# A helical minibinder for an AraC effector-binding domain

The starting design is a 79-residue, three-helix minibinder set against an AraC effector-binding domain-containing protein from Burkholderiaceae. Every structure and every effect on binding here is a computed estimate, with no measurement behind it.

Target sequence: MPKQLQHFDAFTVSGLSIRTQNSDESNPKTAKIGALWRDFFGRDLMNSISNREPNTPIYGVYSGYDSDQNGLFDVNAGVRVSDLLDNDETDVEVGATTNEFTNIDIEAGEYMAFPTTGDMPQRIIDGWGMVWAHFEGETTYKRRFTTDFEQYVDNDNVVIYIAVEKK

Starting binder: MRRRRKLTREEIREIIREGWEEYLEFDPDSPPLTDEEVEFIVDFFEYLADRYGDFSEERIRALLRRFFYLYDLRRSFRR

Structure prediction before any mutation:
């Protein structure tokens, strides 16, 4: 079981955001996460976010938890962005699409890394299985439920990071 | 240990086919799943159960839903 701790300084992810819960995601008529990612890639948004830090991963960010993993939460599909661009006014329209990006701050702190193995998509499903199994067992650390994220460096390098604190 | 009903391979296969048909309403141009792909997904969920214990039907359906979105996403960008 992975239990490597890694400190992250705060950083910002910008992209599309939805709010959902697990019960909504198990029903195809109310599920939102698939459409989120399809819109993100289908509209080529990773190349349309002008203040994206170059050559950084794609992120799936879980935040805004009402309680734990069983309540409402936000999901953001996005890329890391820099404060170096003066872009308060970046909602200038580009082409025919509405530019509705949401910024989510990844909280600075300790994260437990869960490196995934195998091919997509099974590696992500297996990775969340690892996460659940780890925290359902005896552990020195508990989840904070602040920000958690999937980091997609490339097809062969995908890691789930879970915000933690010592019990 | 609670007595959760373990889904059979055939039940999982049926859930996969139903879920994919529903997904095609979202993206009608996606290629169909081959029989080989269906069996691979069944094998994967047996692997998960072996490794992490039997999942409830509700959790299996949720995981399959996420599997489908991720799987189709990869296929769409490999065109």
């Amino acid at each position: 079981m992975p239990k490597q701790l890694q400190h992250f300084d705060a950083f910002t992810v910008s992209g599309l955001s939805i709010r959902t819960q697990n019960s909504d995601e198990s029903n195809p008529k109310t599920a939102k996460i698939g459409a989120l990612w399809r819109d993100f890639f289908g509209r080529d948004l990773m190349n349309s976010i002008s203040n994206r830090e170059p050559n950084t991963p794609i992120y799936g960010v879980y935040s805004g938890y009402d309680s734990d993993q069983n309540g409402l939460f936000d999901v953001n599909a996005g890329v890391r962005v820099s404060d170096l661009l003066d872009n308060d006014e970046t909602d200038v329209e580009v082409g025919a699409t509405t530019n509705e990006f949401t910024n989510i701050d990844i909280e600075a702190g300790e994260y437990m890394a869960f490196p995934t193995t195998g091919d997509m998509p099974q590696r992500i499903i297996d990775g969340w299985g690892m996460v659940w199994a780890h925290f359902e067992g005896e552990t020195t650390y508990k989840r904070r439920f602040t920000t958690d994220f999937e980091q997609y460096v490339d097809n062969d390098n995908v890691v789930i990071y879970i915000a933690v604190e010592k019990k | 240990m609670r007595r959760r009903r373990k889904l059979t391979r055939e039940e999982i296969r049926e859930i996969i086919r139903e879920g994919w048909e529903e997904y095609l309403e979202f993206d009608p141009d996606s290629p169909p799943l081959t029989d080989e792909e269906v069996e691979f997904i069944v094998d994967f969920f047996e692997y998960l159960a072996d490794r992490y214990g039997d999942f409830s039907e509700e959790r299996i359906r949720a995981l399959l839903r996420r599997f489908f979105y991720l799987y189709d996403l990869r296929r769409s960008f490999r065109r």

The binder's second and third helices close around the target helix that begins at Pro121. Helix 2 faces target Gln122 through Ala133, while helix 3 runs from target Trp132, past Ile125 and Pro121, to Phe41. Helix 1 and the following loop reach target Pro28 and Arg38. Each mutant is compared with the baseline, the best design up to that point.

## 1. Y47F

Binder Tyr47, on helix 2, rests against target Asp126, and Y47F removes only its hydroxyl. In silico, the substitution should lower affinity sharply.

The mutant has no reliable docked pose. The starting contacts show no hydrogen bond from this hydroxyl, but a carboxylate is plausibly better served by a polar ring edge than by bare hydrocarbon.

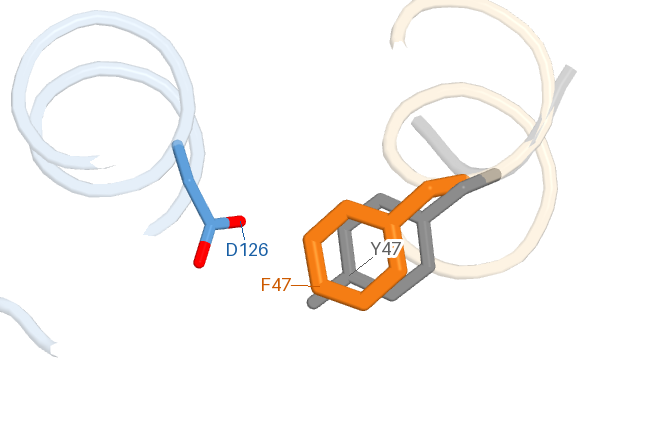
Y47F superposed on the baseline pose near target Asp126, with the old side chain gray, the new one orange and target residues blue. Here and below, any dashes link polar atoms that lie close in one sampled model; only those that persist from model to model count as bonds in the text.

## 2. L70F and L73R

On helix 3, binder Leu70 touches target Pro121 and Ile124, and Leu73 lies against target Trp37 and Phe41. Of the baseline and the L70F/L73R mutant, the baseline is by far the better predicted binder.

The model cannot place this mutant with confidence. Phenylalanine may crowd its site, and arginine brings charge to an aromatic patch beside target Arg38, but the two effects cannot be separated.

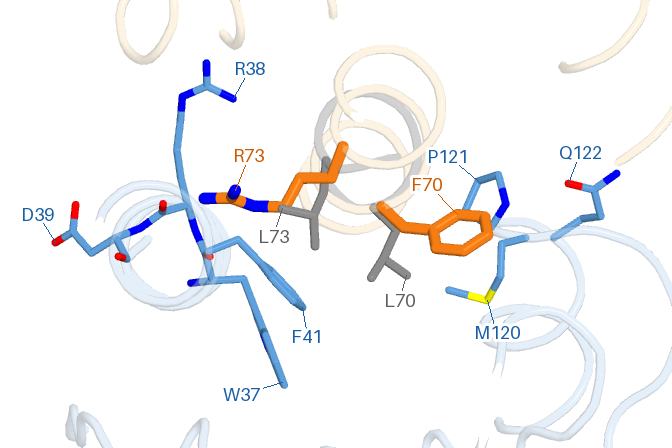
L70F and L73R superposed on the baseline pose, with target Trp37, Arg38, Phe41 and Pro121.

## 3. R74Q

Binder Arg74, late in helix 3, leans on target Met120 and hydrogen-bonds to its backbone. Compared with the baseline, R74Q produces roughly equivalent predicted binding.

Gln74 still touches Met120 but loses the hydrogen bond. Elsewhere, binder Arg65 gains a bond to the backbone of target Glu25, and binder Phe77 leaves target Phe41. Either the Met120 bond is worth little or these changes offset one another. The baseline stays.

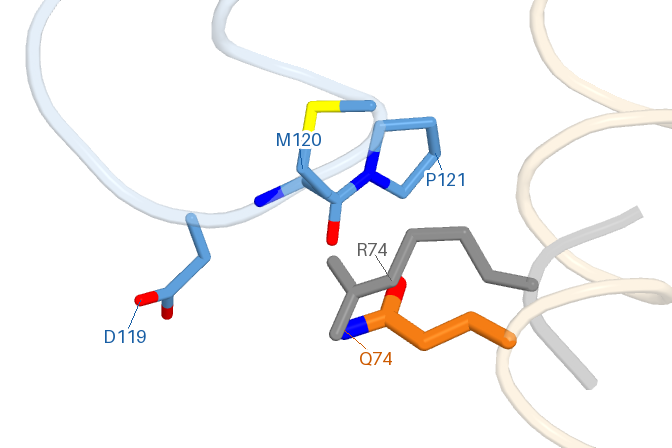
R74Q beside target Asp119, Met120 and Pro121.

## 4. F67M

Binder Phe67, in the middle of helix 3, covers target Pro121, Gln122 and Ile125. The F67M mutant looks like a much worse binder than the baseline in the prediction.

No convincing complex emerges. Methionine is hydrophobic too, so I suspect this surface needs the breadth and rigidity of a ring.

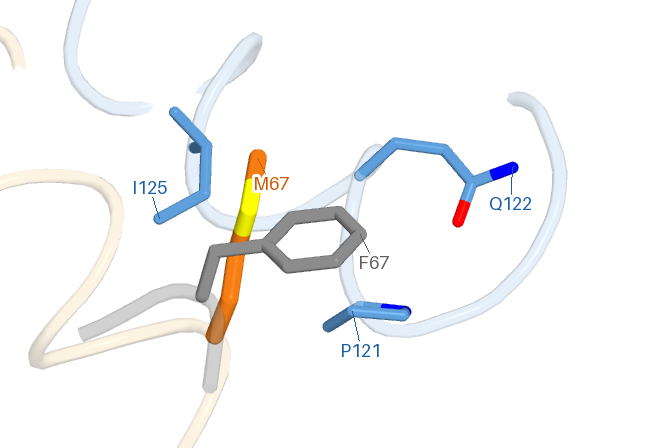
F67M superposed on the baseline pose, against target Pro121, Gln122 and Ile125.

## 5. A62N and R66Y

Both substitutions are on helix 3. Binder Ala62 only grazes target Ser26, whereas Arg66 lies along target Ile125, hydrogen-bonds to target Tyr62 and forms a salt bridge with Glu150. According to the structural model, A62N with R66Y greatly decreases binding.

The pose becomes uncertain. Tyrosine cannot replace the salt bridge, which makes R66Y the natural suspect, although Asn62 could also contribute.

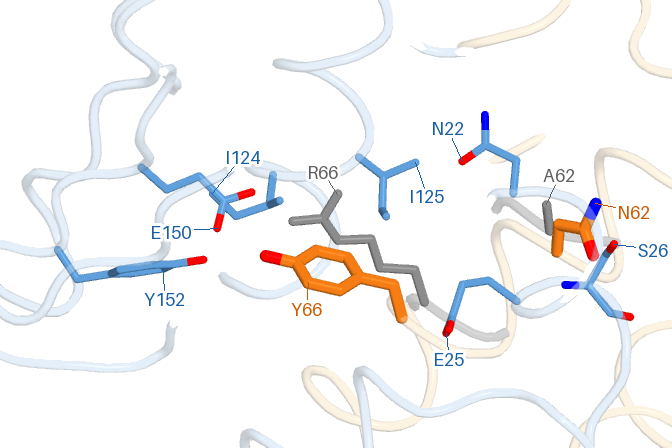
A62N and R66Y superposed on the baseline pose, with target Ser26, Ile125, Glu150 and Tyr152.

## 6. R59Y

Binder Arg59, near the start of helix 3, lies against target Trp132. In silico, R59Y should weaken binding substantially.

There is no dependable pose to inspect. Arginine offers a flexible chain and a positive charge to a tryptophan with Glu136 nearby, and a stiff, neutral ring probably cannot do that job.

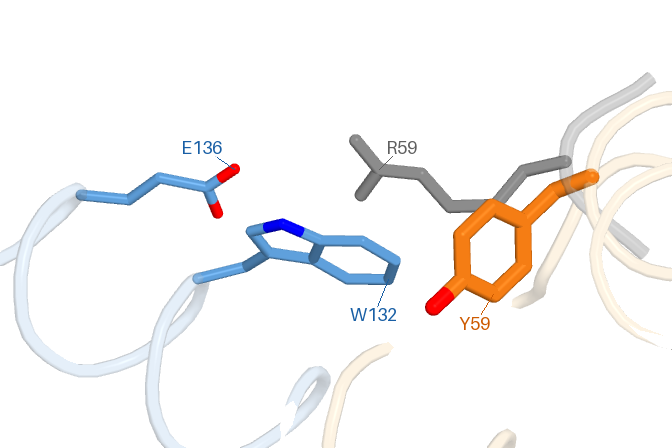
R59Y superposed on the baseline pose, near target Trp132 and Glu136.

## 7. F67R and Y69V

This mutant replaces two helix 3 aromatics: binder Phe67, over target Pro121, Gln122 and Ile125, and Tyr69, against target Gly34. Between the baseline and F67R/Y69V, the prediction strongly favors the baseline.

The binder finds no well-defined position. Losing the Phe67 ring may be enough, given F67M, and arginine adds charge to a largely nonpolar site. Valine probably falls short of Gly34, but its own cost is unknown.

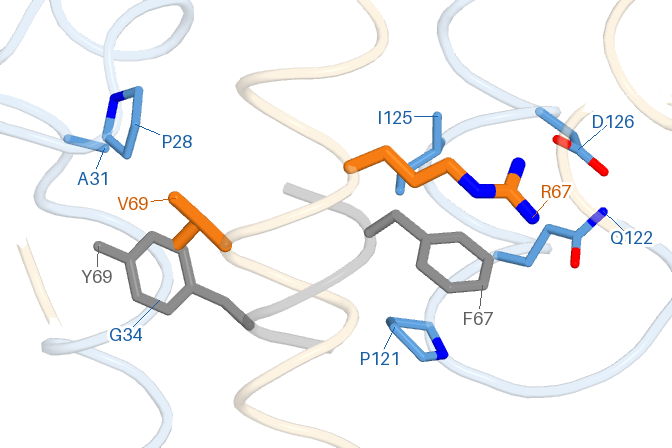
F67R and Y69V with target Gly34, Pro121, Gln122 and Ile125.

## 8. A62I

Binder Ala62 has just its marginal contact with target Ser26. Relative to the baseline, A62I produces much tighter predicted binding, and this mutant becomes the baseline.

Ile62 reaches target Asn22, Glu25 and Ser26, apparently filling space that alanine leaves empty. Even polar residues offer carbon surface for a branched side chain to pack against. Binder Leu70 also picks up target Met120, while binder Tyr52 loses its bond to the Asp126 backbone and Phe67 its contact with Gln122.

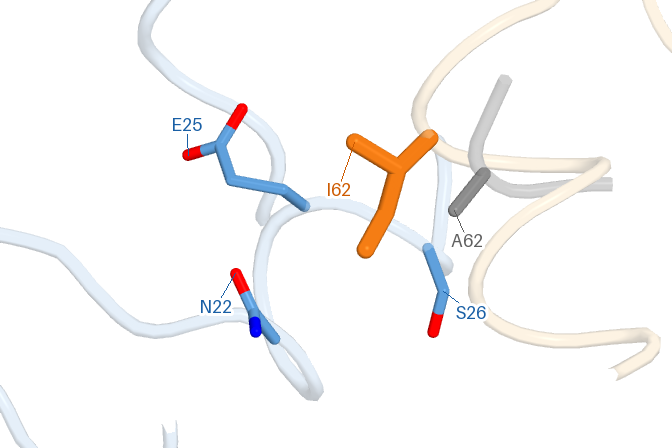
A62I beside target Asn22, Glu25 and Ser26.

## 9. R59E

In the new baseline, binder Arg59 both touches target Trp132 and forms a salt bridge with Glu136. The R59E mutant looks like a far weaker binder in the model.

Glu59 keeps the tryptophan contact, but the salt bridge is gone. Placing one carboxylate near another probably adds repulsion to that loss.

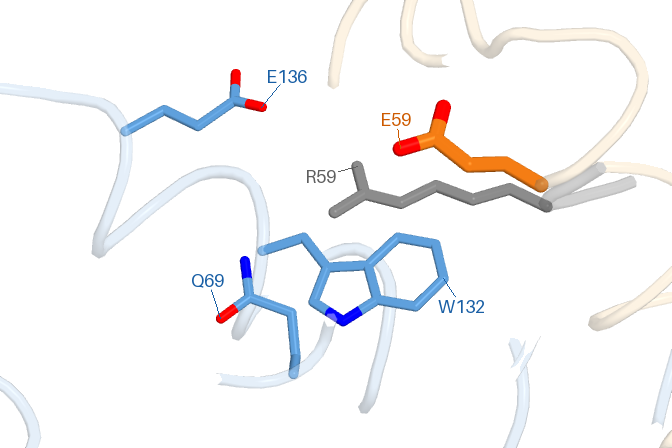
R59E with target Gln69, Trp132 and Glu136.

## 10. L63F

Binder Leu63, on helix 3, sits between target Ile125 and Trp132. According to the structural model, L63F severely reduces binding.

The mutant cannot be docked with any certainty. Leucine presumably fills this hydrophobic space already, leaving no room for a wider ring.

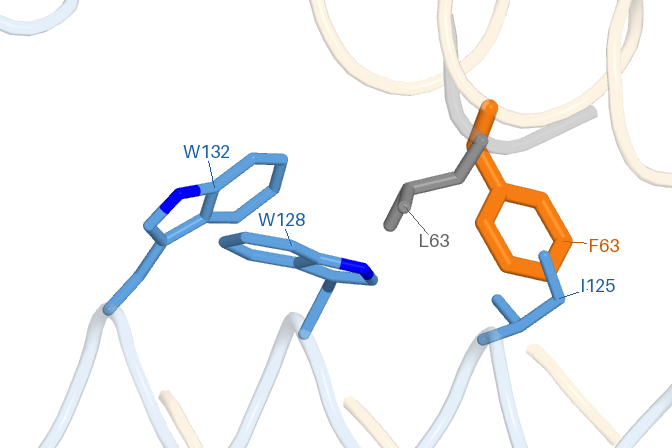
L63F superposed on the baseline pose, among target Ile125, Trp128 and Trp132.

## 11. D27Q

Binder Asp27, in the loop after helix 1, forms a salt bridge with target Arg38 in the starting design but has no persistent contact in the current baseline. In silico, D27Q should raise affinity, and it is carried forward with A62I.

Gln27 touches Arg38 and hydrogen-bonds to it, so extra reach may matter more here than charge. Binder Phe26, Phe55 and Arg66 also gain contacts with target Pro28, Gly129 and Ile33, respectively, while Leu70 lets go of Met120. Some of the benefit may come from this wider settling.

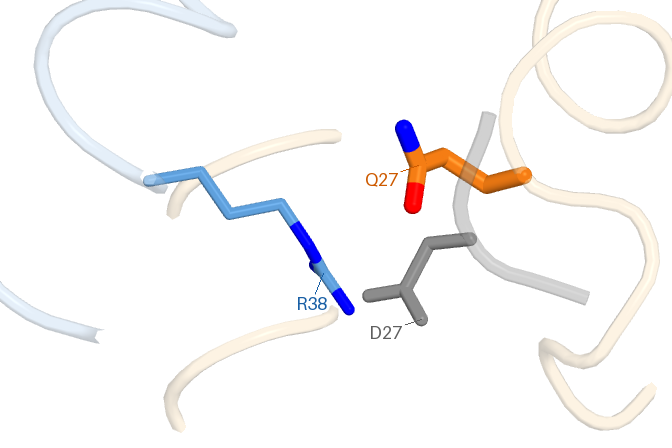
D27Q beside target Arg38.

## 12. R59T

Binder Arg59 still pairs with target Glu136 and rests on Trp132. Of the baseline and the R59T mutant, the baseline is expected to bind far better.

Thr59 holds no lasting contact, presumably being too short for either partner. Binder Phe55, Arg61 and Ile62 lose contacts as well, and gains at Tyr52, Leu70 and Leu73 evidently do not compensate.

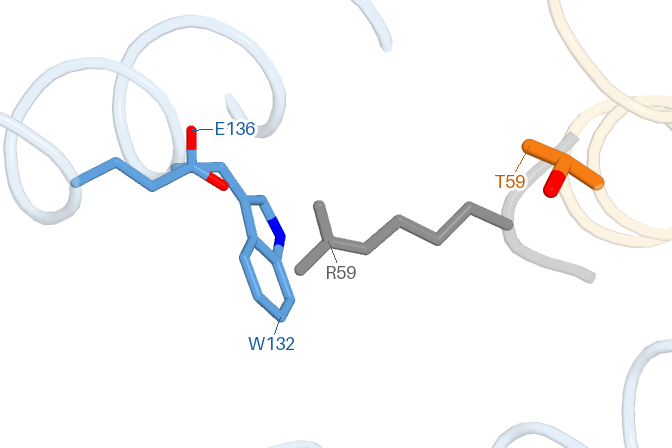
R59T near target Trp132 and Glu136.

## 13. Y52K

Binder Tyr52, on helix 2, hydrogen-bonds to target Asp126 and spreads over Gly129, Met130 and Ala133. Compared with the baseline, Y52K produces much looser predicted binding.

No trustworthy pose remains. Lysine could in principle pair with Asp126, but its thin chain is probably a poor replacement for a ring lying on the flat surface left by glycine and alanine.

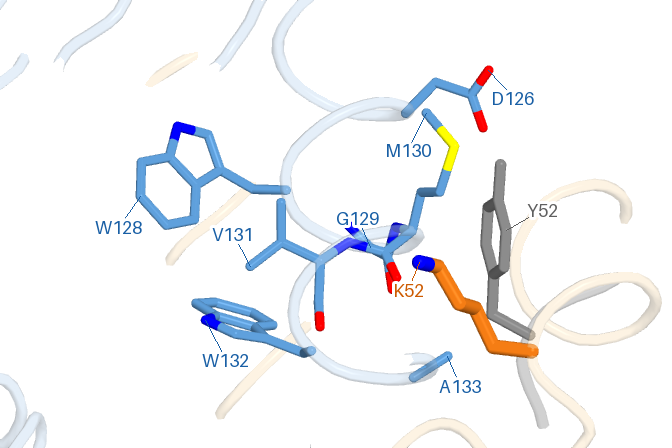
Y52K superposed on the baseline pose, with target Asp126, Gly129, Met130 and Ala133.

## 14. R61E and R74K

On helix 3, binder Arg61 touches target Ser26, and Arg74 hydrogen-bonds to the backbone of target Met120. The R61E/R74K mutant looks like a better binder in the prediction, and both substitutions enter the baseline.

Glu61 still touches Ser26, and Lys74 keeps the backbone bond, so the contacts do not explain the gain. Lowering the positive charge of an arginine-rich helix might help, but neither substitution can be credited alone.

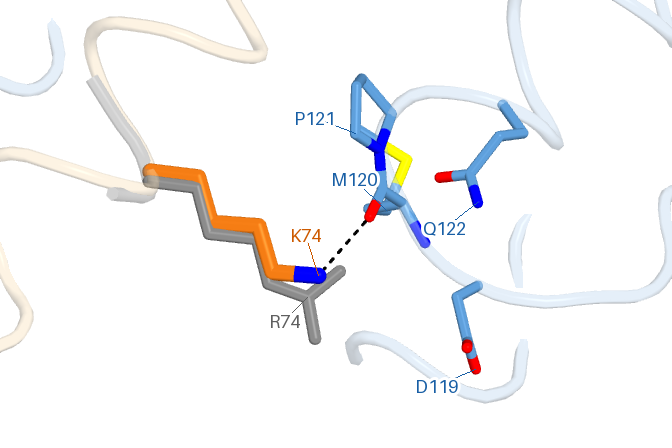
R74K beside target Asp119, Met120, Pro121 and Gln122.

## 15. R59Q

Binder Arg59 retains its contact with target Trp132 and its salt bridge to Glu136. According to the structural model, R59Q decreases binding, and the baseline is kept.

Gln59 reaches Trp132 but cannot make the salt bridge, and binder Gln27 gains some packing against target Arg38. The penalty is milder than with tyrosine, glutamate or threonine, albeit against different baselines. Together, these mutants suggest that the site wants length, flexibility and positive charge, of which glutamine supplies the first two without adding repulsion.

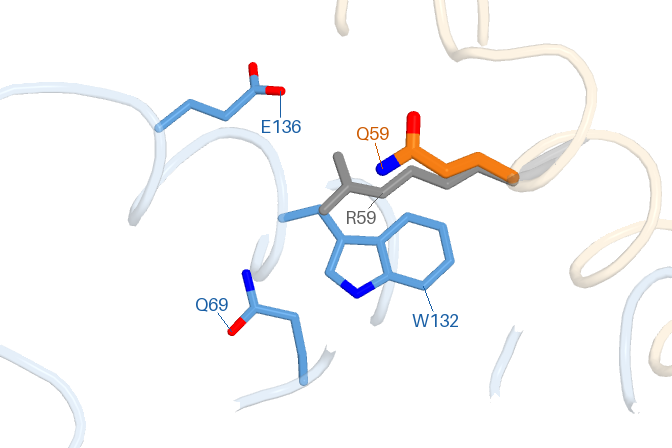
R59Q with target Gln69, Trp132 and Glu136.

## What the target wants

The best design carries D27Q, R61E, A62I and R74K. It has a confidently modelled interface and is predicted to bind far better than the starting design.

Final binder: MRRRRKLTREEIREIIREGWEEYLEFQPDSPPLTDEEVEFIVDFFEYLADRYGDFSEERIEILLRRFFYLYDLKRSFRR

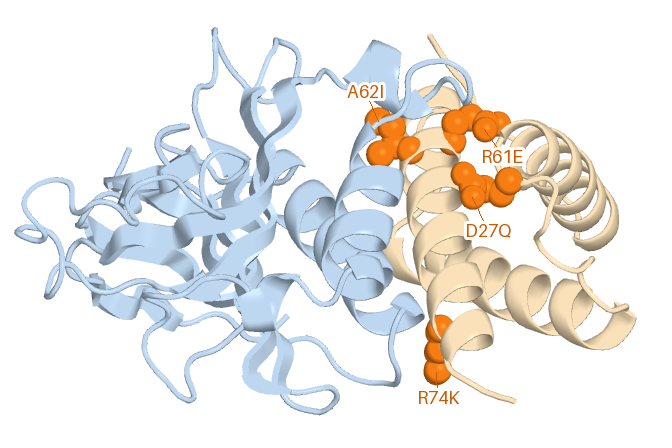
The final complex, with the target pale blue, the binder pale orange and side chains that differ from the start as orange spheres.

The predictions favor a closely fitted core on the target helix from Pro121 to Ala133. That means binder Phe67 over target Pro121 and Ile125, a leucine-sized residue at binder position 63, and hydroxyl-bearing rings at 47 and 52, both of which hydrogen-bond to target Asp126 in the final model. They also favor arginine at 59, facing target Trp132 and Glu136. Binder Arg66, paired with target Glu150, seems worth keeping, as do Tyr69, Leu70 and Leu73, though these were changed only in double mutants.

The predicted gains lie around the rim: a branched hydrophobe at binder position 62 against target Asn22, Glu25 and Ser26, a long amide at 27 reaching target Arg38, and Glu61 together with Lys74. Position 74 also tolerates glutamine. The models argue against removing core rings or the Tyr47 hydroxyl, enlarging Leu63, and giving up the positive charge that faces Glu136.